Mutating an antibody Fv against the S1-like domain of C146.08c

The target was the S1-like domain of Schizosaccharomyces pombe protein C146.08c: SFDPPARLEKDQVVAKVVQLKGSALFMVVENNGQELLVEMPPKYRNKIWVRRNGFVIVDKSEFLEKDNKIDGTILYV

The starting Fv, numbered sequentially along each chain, was: VH: QVQLVQSGAEVKKPGASVKVSCKAFGYSYTSIEIHWVRQAPGQGLEWVGWILFNSGNIRYAQKFQGRVTMTRDTSISTAYMELSRLRSDDTAVYYCARLAYTLGRVLVSWGQGTMVTVSS VL: DIQMTQSPSSVSASVGDRVTIACQASQYIDDDLNWYQQRPGKAPQLLIYKASSLESGVPSRFSGSGSGTDFTLTINSLQPEDFATYYCQQEYDDTVTFGGGTKLEIK

The two are predicted to dock like this:
Amino acid sequence: SFDPPARLEKDQVVAKVVQLKGSALFMVVENNGQELLVEMPPKYRNKIWVRRNGFVIVDKSEFLEKDNKIDGTILYV
Amino acid sequence: QVQLVQSGAEVKKPGASVKVSCKAFGYSYTSIEIHWVRQAPGQGLEWVGWILFNSGNIRYAQKFQGRVTMTRDTSISTAYMELSRLRSDDTAVYYCARLAYTLGRVLVSWGQGTMVTVSS
Amino acid sequence: DIQMTQSPSSVSASVGDRVTIACQASQYIDDDLNWYQQRPGKAPQLLIYKASSLESGVPSRFSGSGSGTDFTLTINSLQPEDFATYYCQQEYDDTVTFGGGTKLEIK
């Protein structure tokens, strides 16, 4: 099981899952209203379930540039 | 604020194809979900499908499977809808619209529409 | 696909009248129902989201209600600018389905 972090790192955010988009992609929304397209890492596929209206911690640190295909990856559920 | 500007009106013959563009402005980064909706003269709104701008993922309405292709060019912030094997009942205004998730799933930023006329 | 049935297809009314428009889903959609107004020659504009929540800037004479399969849009004390076509739209699944529209005409 995961141990959630005591504090969020820079560029880690909590977001609500609002839609499953297939291919391990999810649309999530931060509390400030920002919409993010995020990916479940391959190592967790079929092992961890992400549910609509659930909350996830997202790492944006590698995805801050305009031309990325996604906005972040799911770190914790 | 996202603004959507579409390509100009098209006149086509039956059997041809049409490709409508939708350029997004005020978009800084992050994914944007673009929907295409058409409206025949005097008729209601009909959903054609969506494309996730950054990833390129798509979903088409069943009615248009096999005839519609949605693409995008991220370098110029433009989404495209191509409809092939046109027939007269494809005559319609074609809208692009952004789906927002913050209020629910609502179509909030609409392009001005592109009239496509199919006549022999 | 979720089918949305909208009634009536048209209604004639006078300024000051109260008008009610119905929308029925072919399956349960909770409160995942939006309403749009479309003026002639213009793109649709959001009026109501999540069945009953007014979009910013929408006059309070508009109201929405319902859940499950049966939804209504009510316009109290019609104004001249309200003569337009109204559409419901489901947002329950990852597709979009519109009702057939209701054209509100001046009597």

All structures and binding outcomes here were computed predictions, not measurements.

Heavy Tyr29Phe/Tyr101Phe was predicted to bind far more weakly than the starting design, the first template. Heavy Tyr101, in CDR-H3, had lain against target Val18, Gln19, Met27 and Glu35 and hydrogen-bonded to Lys21, whereas heavy Tyr29 in CDR-H1 only grazed target Gln34. Losing the two hydroxyls may have cost polar anchoring, but the mutant could not be placed reliably, and neither mutation could be blamed alone.

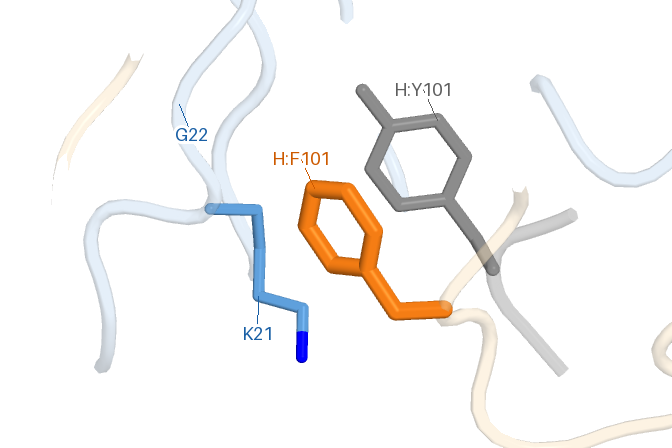
Heavy Tyr101Phe near target Lys21 and Gly22, with the template overlaid on the new pose, the old side chain gray, the new orange and the target blue. In every panel, a dashed line is a polar contact in that particular model; the text follows the consensus of the predictions, so the two can differ.

The binder with heavy Ala100Arg/Arg105Leu and light Glu91Thr was expected to bind less avidly than the template. Heavy Arg105 had rested on target Gln19, while heavy Ala100 and light Glu91 skimmed target Glu35 and Arg52, respectively. The mutations moved a positive charge along CDR-H3 and removed a negative one from CDR-L3, but no dependable pose emerged to explain the loss.

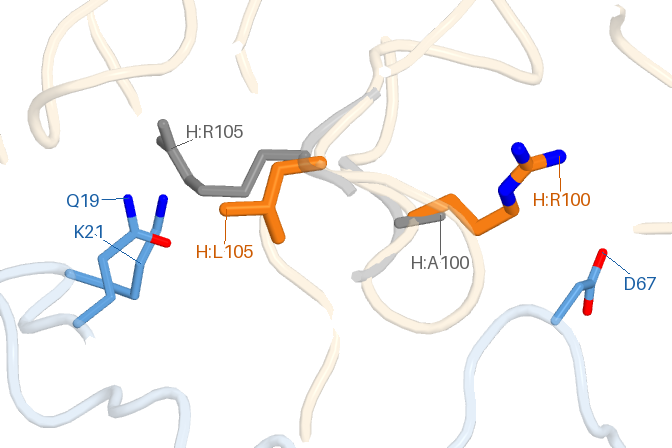
Heavy Arg105Leu/Ala100Arg with target Gln19, Lys21 and Asp67, template overlaid on the new pose.

With heavy Ser55Val/Arg105Leu and light Glu91Thr, predicted binding went up, and this mutant became the template. In CDR-H2, Val55 settled against target Leu37 and Lys69, which serine had only brushed, while heavy Leu105 kept the contact with target Gln19. The gain came although target Lys21 lost its bonds to heavy Tyr101 and light Asp94. Two mutations were shared with the previous mutant, so the difference lay in adding valine, keeping heavy Ala100, or both. A small hydrophobic group plausibly suited the leucine and the lysine's carbon chain.

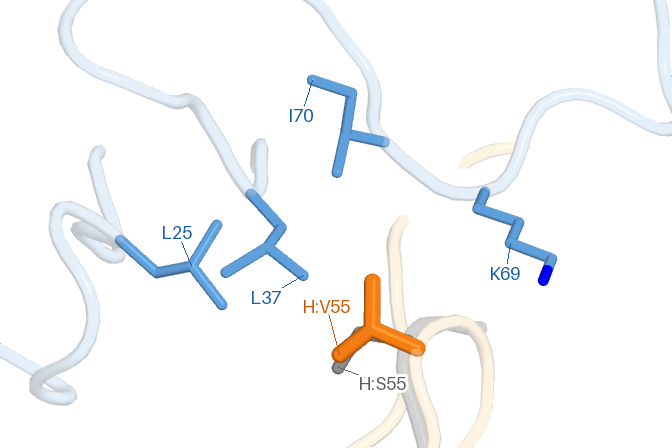
Heavy Ser55Val with target Leu25, Leu37, Lys69 and Ile70.

Heavy Thr30Asn/Glu33Gln/Thr102Lys yielded a binder predicted to grip less firmly than the template. Neutral Gln33 lost the salt bridge from CDR-H1 to target Lys21. The Fv adopted a different pose, in which heavy residue 102 left target Gly33 and Glu35 for Asp3 and Tyr76. Heavy residue 30 had no steady contact either way, making the charge changes the likelier causes.

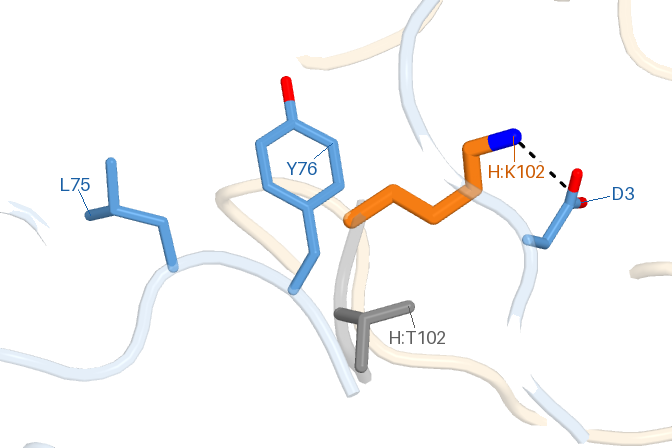
Heavy Thr102Lys with target Asp3, Leu75 and Tyr76, template overlaid on the new pose.

Against the template, heavy Tyr29Trp/Ser31Arg/Tyr101Lys was computed to be far weaker. Heavy Tyr29 had leaned on target Lys66, and heavy Ser31 had fitted against target Leu37 while hydrogen-bonding to Asp71. Both grew bulkier, and the ring covering target Val18 and Met27 became a flexible, charged chain. Any of these could have spoiled the fit, and the mutant's placement was uncertain.

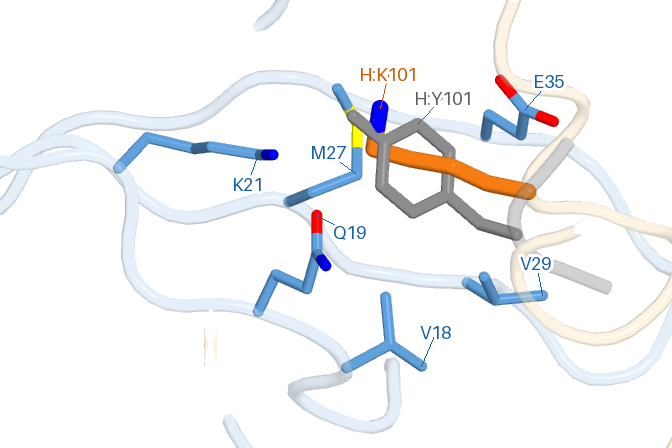
Heavy Tyr101Lys with target Val18, Gln19, Lys21, Met27 and Glu35.

The binder with heavy Trp50Asp/Tyr101Met and light Asp94Thr was expected to bind far less avidly than the template. Light Asp94 had been marginal, but heavy Trp50 had pressed against target Lys21, and heavy Tyr101 against target Val18, Met27 and Glu35. Removing two aromatic surfaces together was a plausible cause, though there was no trustworthy pose to confirm it.

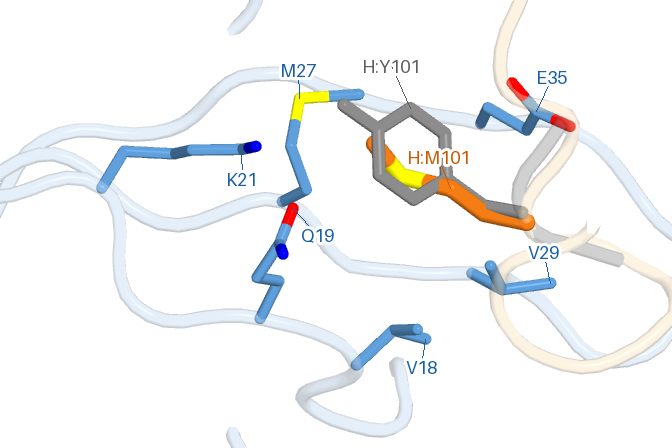
Heavy Tyr101Met with target Val18, Gln19, Lys21, Met27 and Glu35.

When heavy Asn54Trp/Val55Trp and light Asp94Leu were introduced, predicted binding fell far below the template's. Both heavy residues had touched target Lys69, with Val55 also meeting target Leu37. Adjacent tryptophans may have been too large for that spot, but the complex was too uncertain to tell.

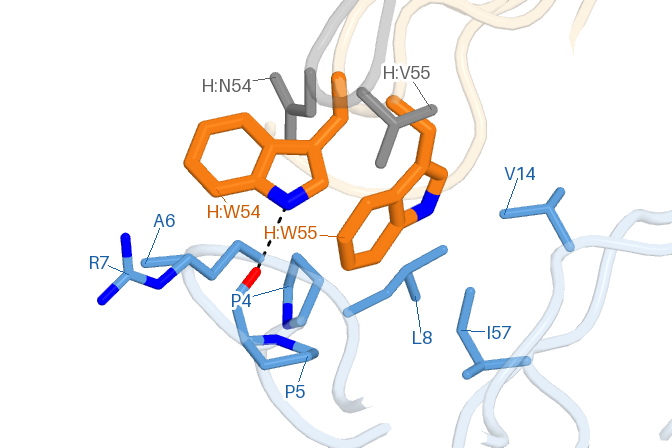
Heavy Asn54Trp/Val55Trp with target Pro4 through Leu8, Val14 and Ile57, template overlaid on the new pose.

Heavy Thr30His/Asn57Phe with light Asp94Ser gave a looser modelled grip than the template. Heavy His30 hydrogen-bonded to target Gln34, and heavy Phe57 covered target Ser23 and Leu25, while light Ser94 stayed peripheral. However, heavy Ser31 lost its bond to target Asp71, and heavy Trp50 and Val55 came away from target Lys21 and Lys69, respectively. The new contacts apparently did not repay the loss of established ones.

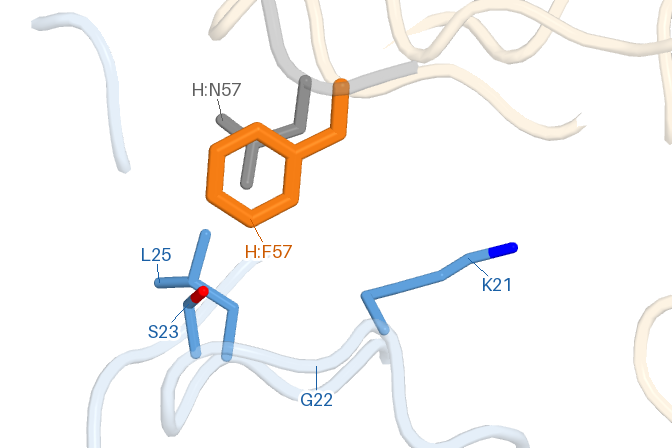
Heavy Asn57Phe with target Lys21, Gly22, Ser23 and Leu25.

Heavy Thr102Ser with light Thr95Val was roughly equivalent to the template in predicted binding and was not kept. Heavy Ser102 stayed against target Gly33 and traded threonine's packing on target Glu35 for a backbone hydrogen bond, suggesting that the methyl group was dispensable. Light residue 95 made no lasting contact in either form.

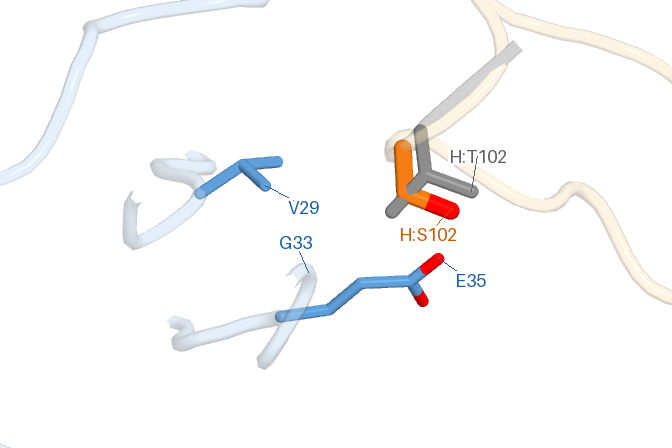
Heavy Thr102Ser with target Val29, Gly33 and Glu35.

The binder with heavy Leu99Lys/Ala100His and light Thr91Tyr was expected to bind much less avidly than the template. The original residues had only skirted target Gln19, Glu35 and Arg52, and the mutant had no reliable pose, so contacts did not explain the drop. Added charge and bulk might have disturbed how CDR-H3 and CDR-L3 sat together.

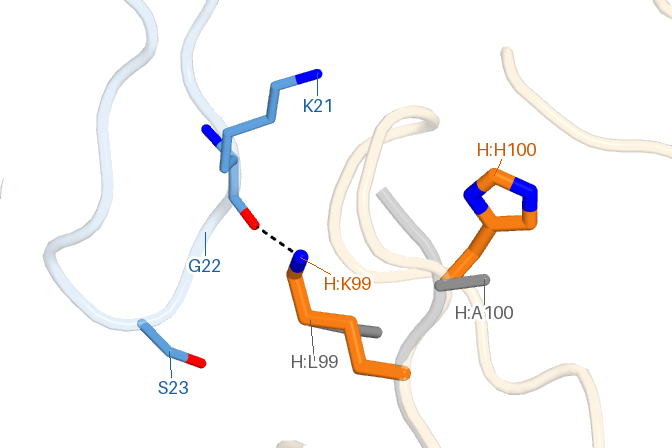
Heavy Leu99Lys/Ala100His with target Lys21, Gly22 and Ser23, template overlaid on the new pose.

With heavy Thr30Arg/Tyr101Gln and light Asp94Ser, predicted binding went down from the template's level. Of the three replaced residues, only heavy Tyr101 had made substantial contact. Glutamine can hydrogen-bond but offers no broad ring to target Val18 and Met27, a possible explanation that the uncertain pose left untested.

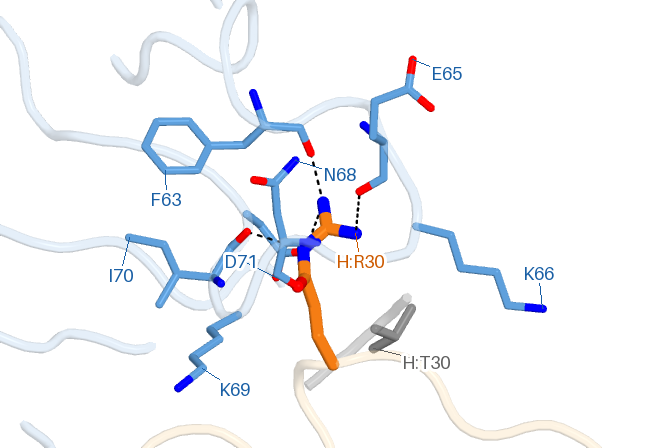
Heavy Thr30Arg with target Glu65, Lys66, Asn68, Lys69 and Asp71, template overlaid on the new pose.

Heavy Leu99Met/Thr102Ser yielded a binder predicted to grip more firmly, and it became the template. Ser102 again made a backbone hydrogen bond to target Glu35, and heavy residue 99 now grazed that glutamate instead of target Gln19. Between them, heavy Tyr101 regained its packing on target Gln19 and its hydrogen bond to Lys21. Since Thr102Ser had brought no gain in other company, flexible methionine, alone or with serine, may have helped seat the loop.

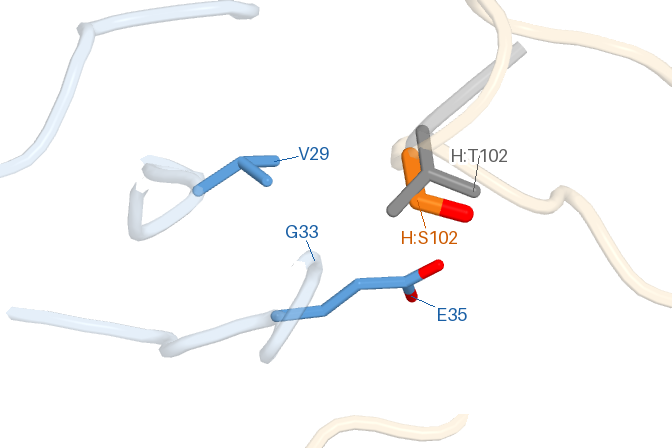
Heavy Thr102Ser beside target Val29, Gly33 and Glu35.

Heavy Glu33Asp/Ile58Thr with light Thr95Val was computed to be about equivalent to the template and was not carried forward. The shorter heavy Asp33 preserved the salt bridge to target Lys21, and the other two positions made no steady contact. Heavy Tyr101 and Ser102 gained hydrogen bonds to target Gln19 and Glu35, perhaps offset by the loss of backbone bonds from light Tyr92 and Asp93 to target Arg52 and Gln19.

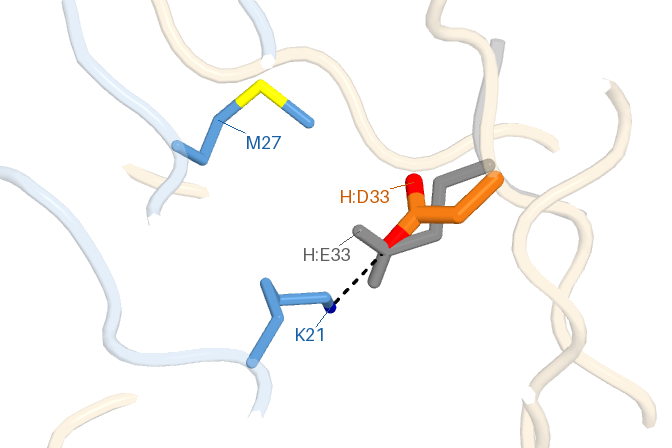
Heavy Glu33Asp with target Lys21 and Met27.

The binder with heavy Ser28Thr/Glu33Asp/Ala100Arg was expected to bind more avidly than the template and replaced it. Asp33 again paired with target Lys21, and the extra Tyr101 bond to target Gln19 returned, this time without the light-chain losses. Heavy Ser102 and Leu105 added packing on target Glu35 and Val18, though heavy Thr30 lost a bond to target Asp71. Heavy Thr28 made no steady contact, and Arg100, like alanine, scarcely reached target Glu35, so any benefit from them was probably indirect. Ala100Arg had also appeared in a mutant predicted to be weaker, a reminder not to judge one mutation by its group.

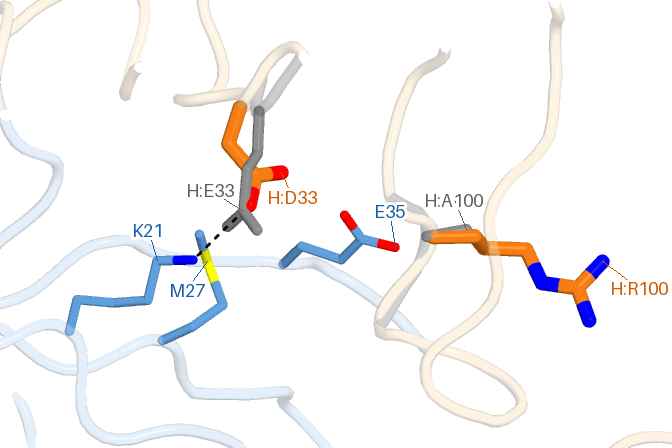
Heavy Glu33Asp/Ala100Arg with target Lys21, Met27 and Glu35.

When heavy Tyr29Asp/Trp50Asp was made in this template, predicted binding went down. Asp50 exchanged aromatic packing on target Lys21 for a salt bridge. However, heavy Asp29, replacing a tyrosine that had brushed target Asp71, sat close to the like-charged target Glu35. Salt bridges from heavy Arg98 to that glutamate and from light Asp32 to target Arg52 disappeared. Repulsion and lost contacts probably outweighed the new charge pair.

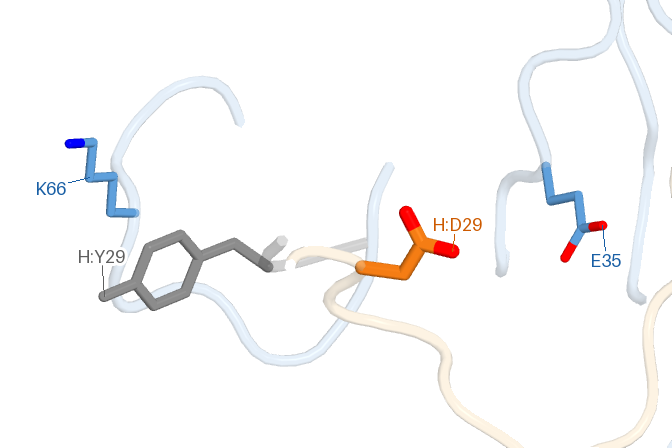
Heavy Tyr29Asp with target Glu35 and Lys66.

Heavy Ser31Ala/Tyr101Phe/Ser102Thr yielded a binder predicted to grip about as firmly as the template, which was retained. Ala31 gave up hydrogen bonds to target Lys69 and Asp71 but nestled against target Met27, Leu36 and Leu37. Heavy Phe101 kept the ring's packing without the bonds to target Gln19 and Lys21, and heavy Thr102 hydrogen-bonded to target Gly33 and Glu35. In this setting the ring seemed to matter more than its hydroxyl, despite the first mutant's result.

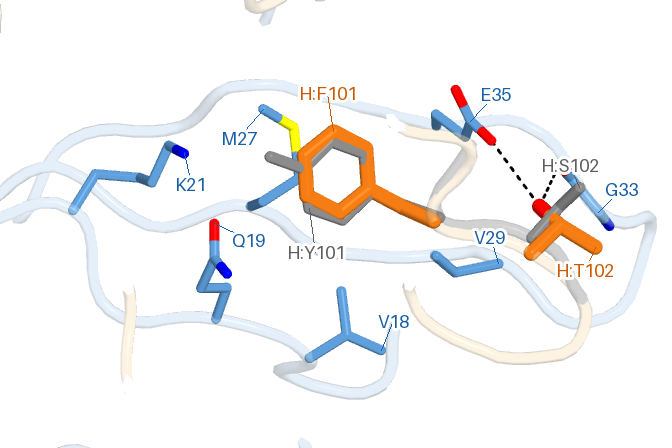
Heavy Tyr101Phe/Ser102Thr with target Val18, Gln19, Lys21, Met27, Gly33 and Glu35.

The best design therefore carried heavy Ser28Thr/Glu33Asp/Ser55Val/Leu99Met/Ala100Arg/Thr102Ser/Arg105Leu and light Glu91Thr. It was predicted to bind far more strongly than the starting Fv, with moderate confidence in its modelled interface.

Its sequence was: VH: QVQLVQSGAEVKKPGASVKVSCKAFGYTYTSIDIHWVRQAPGQGLEWVGWILFNVGNIRYAQKFQGRVTMTRDTSISTAYMELSRLRSDDTAVYYCARMRYSLGLVLVSWGQGTMVTVSS VL: DIQMTQSPSSVSASVGDRVTIACQASQYIDDDLNWYQQRPGKAPQLLIYKASSLESGVPSRFSGSGSGTDFTLTINSLQPEDFATYYCQQTYDDTVTFGGGTKLEIK

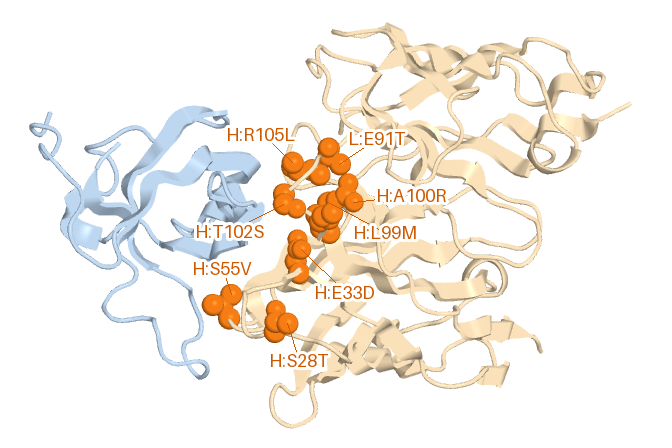
The final complex, with the target pale blue, the binder pale orange and side chains that differ from the start as orange spheres.

The predictions favored an aromatic ring at heavy 101 over target Val18, Gln19, Met27 and Glu35, with serine or threonine at heavy 102 and heavy Arg98 pairing with that glutamate. They favored holding target Lys21 with an acid at heavy 33 and the nonpolar surfaces of heavy Trp50 and Leu52. Near target Leu37 and Lys69, compact side chains fared best: serine or alanine at heavy 31, asparagine at 54 and valine at 55. Heavy Met99 and Leu105 accompanied gains, while light Asp32 and residues 92 to 94 supported the interface at target Arg52 and Gln19. Although mutations were always tested in groups, the predictions argued against removing the rings at heavy 50 and 101, neutralizing heavy 33, crowding heavy 31, 54 or 55, and placing an acid beside target Glu35.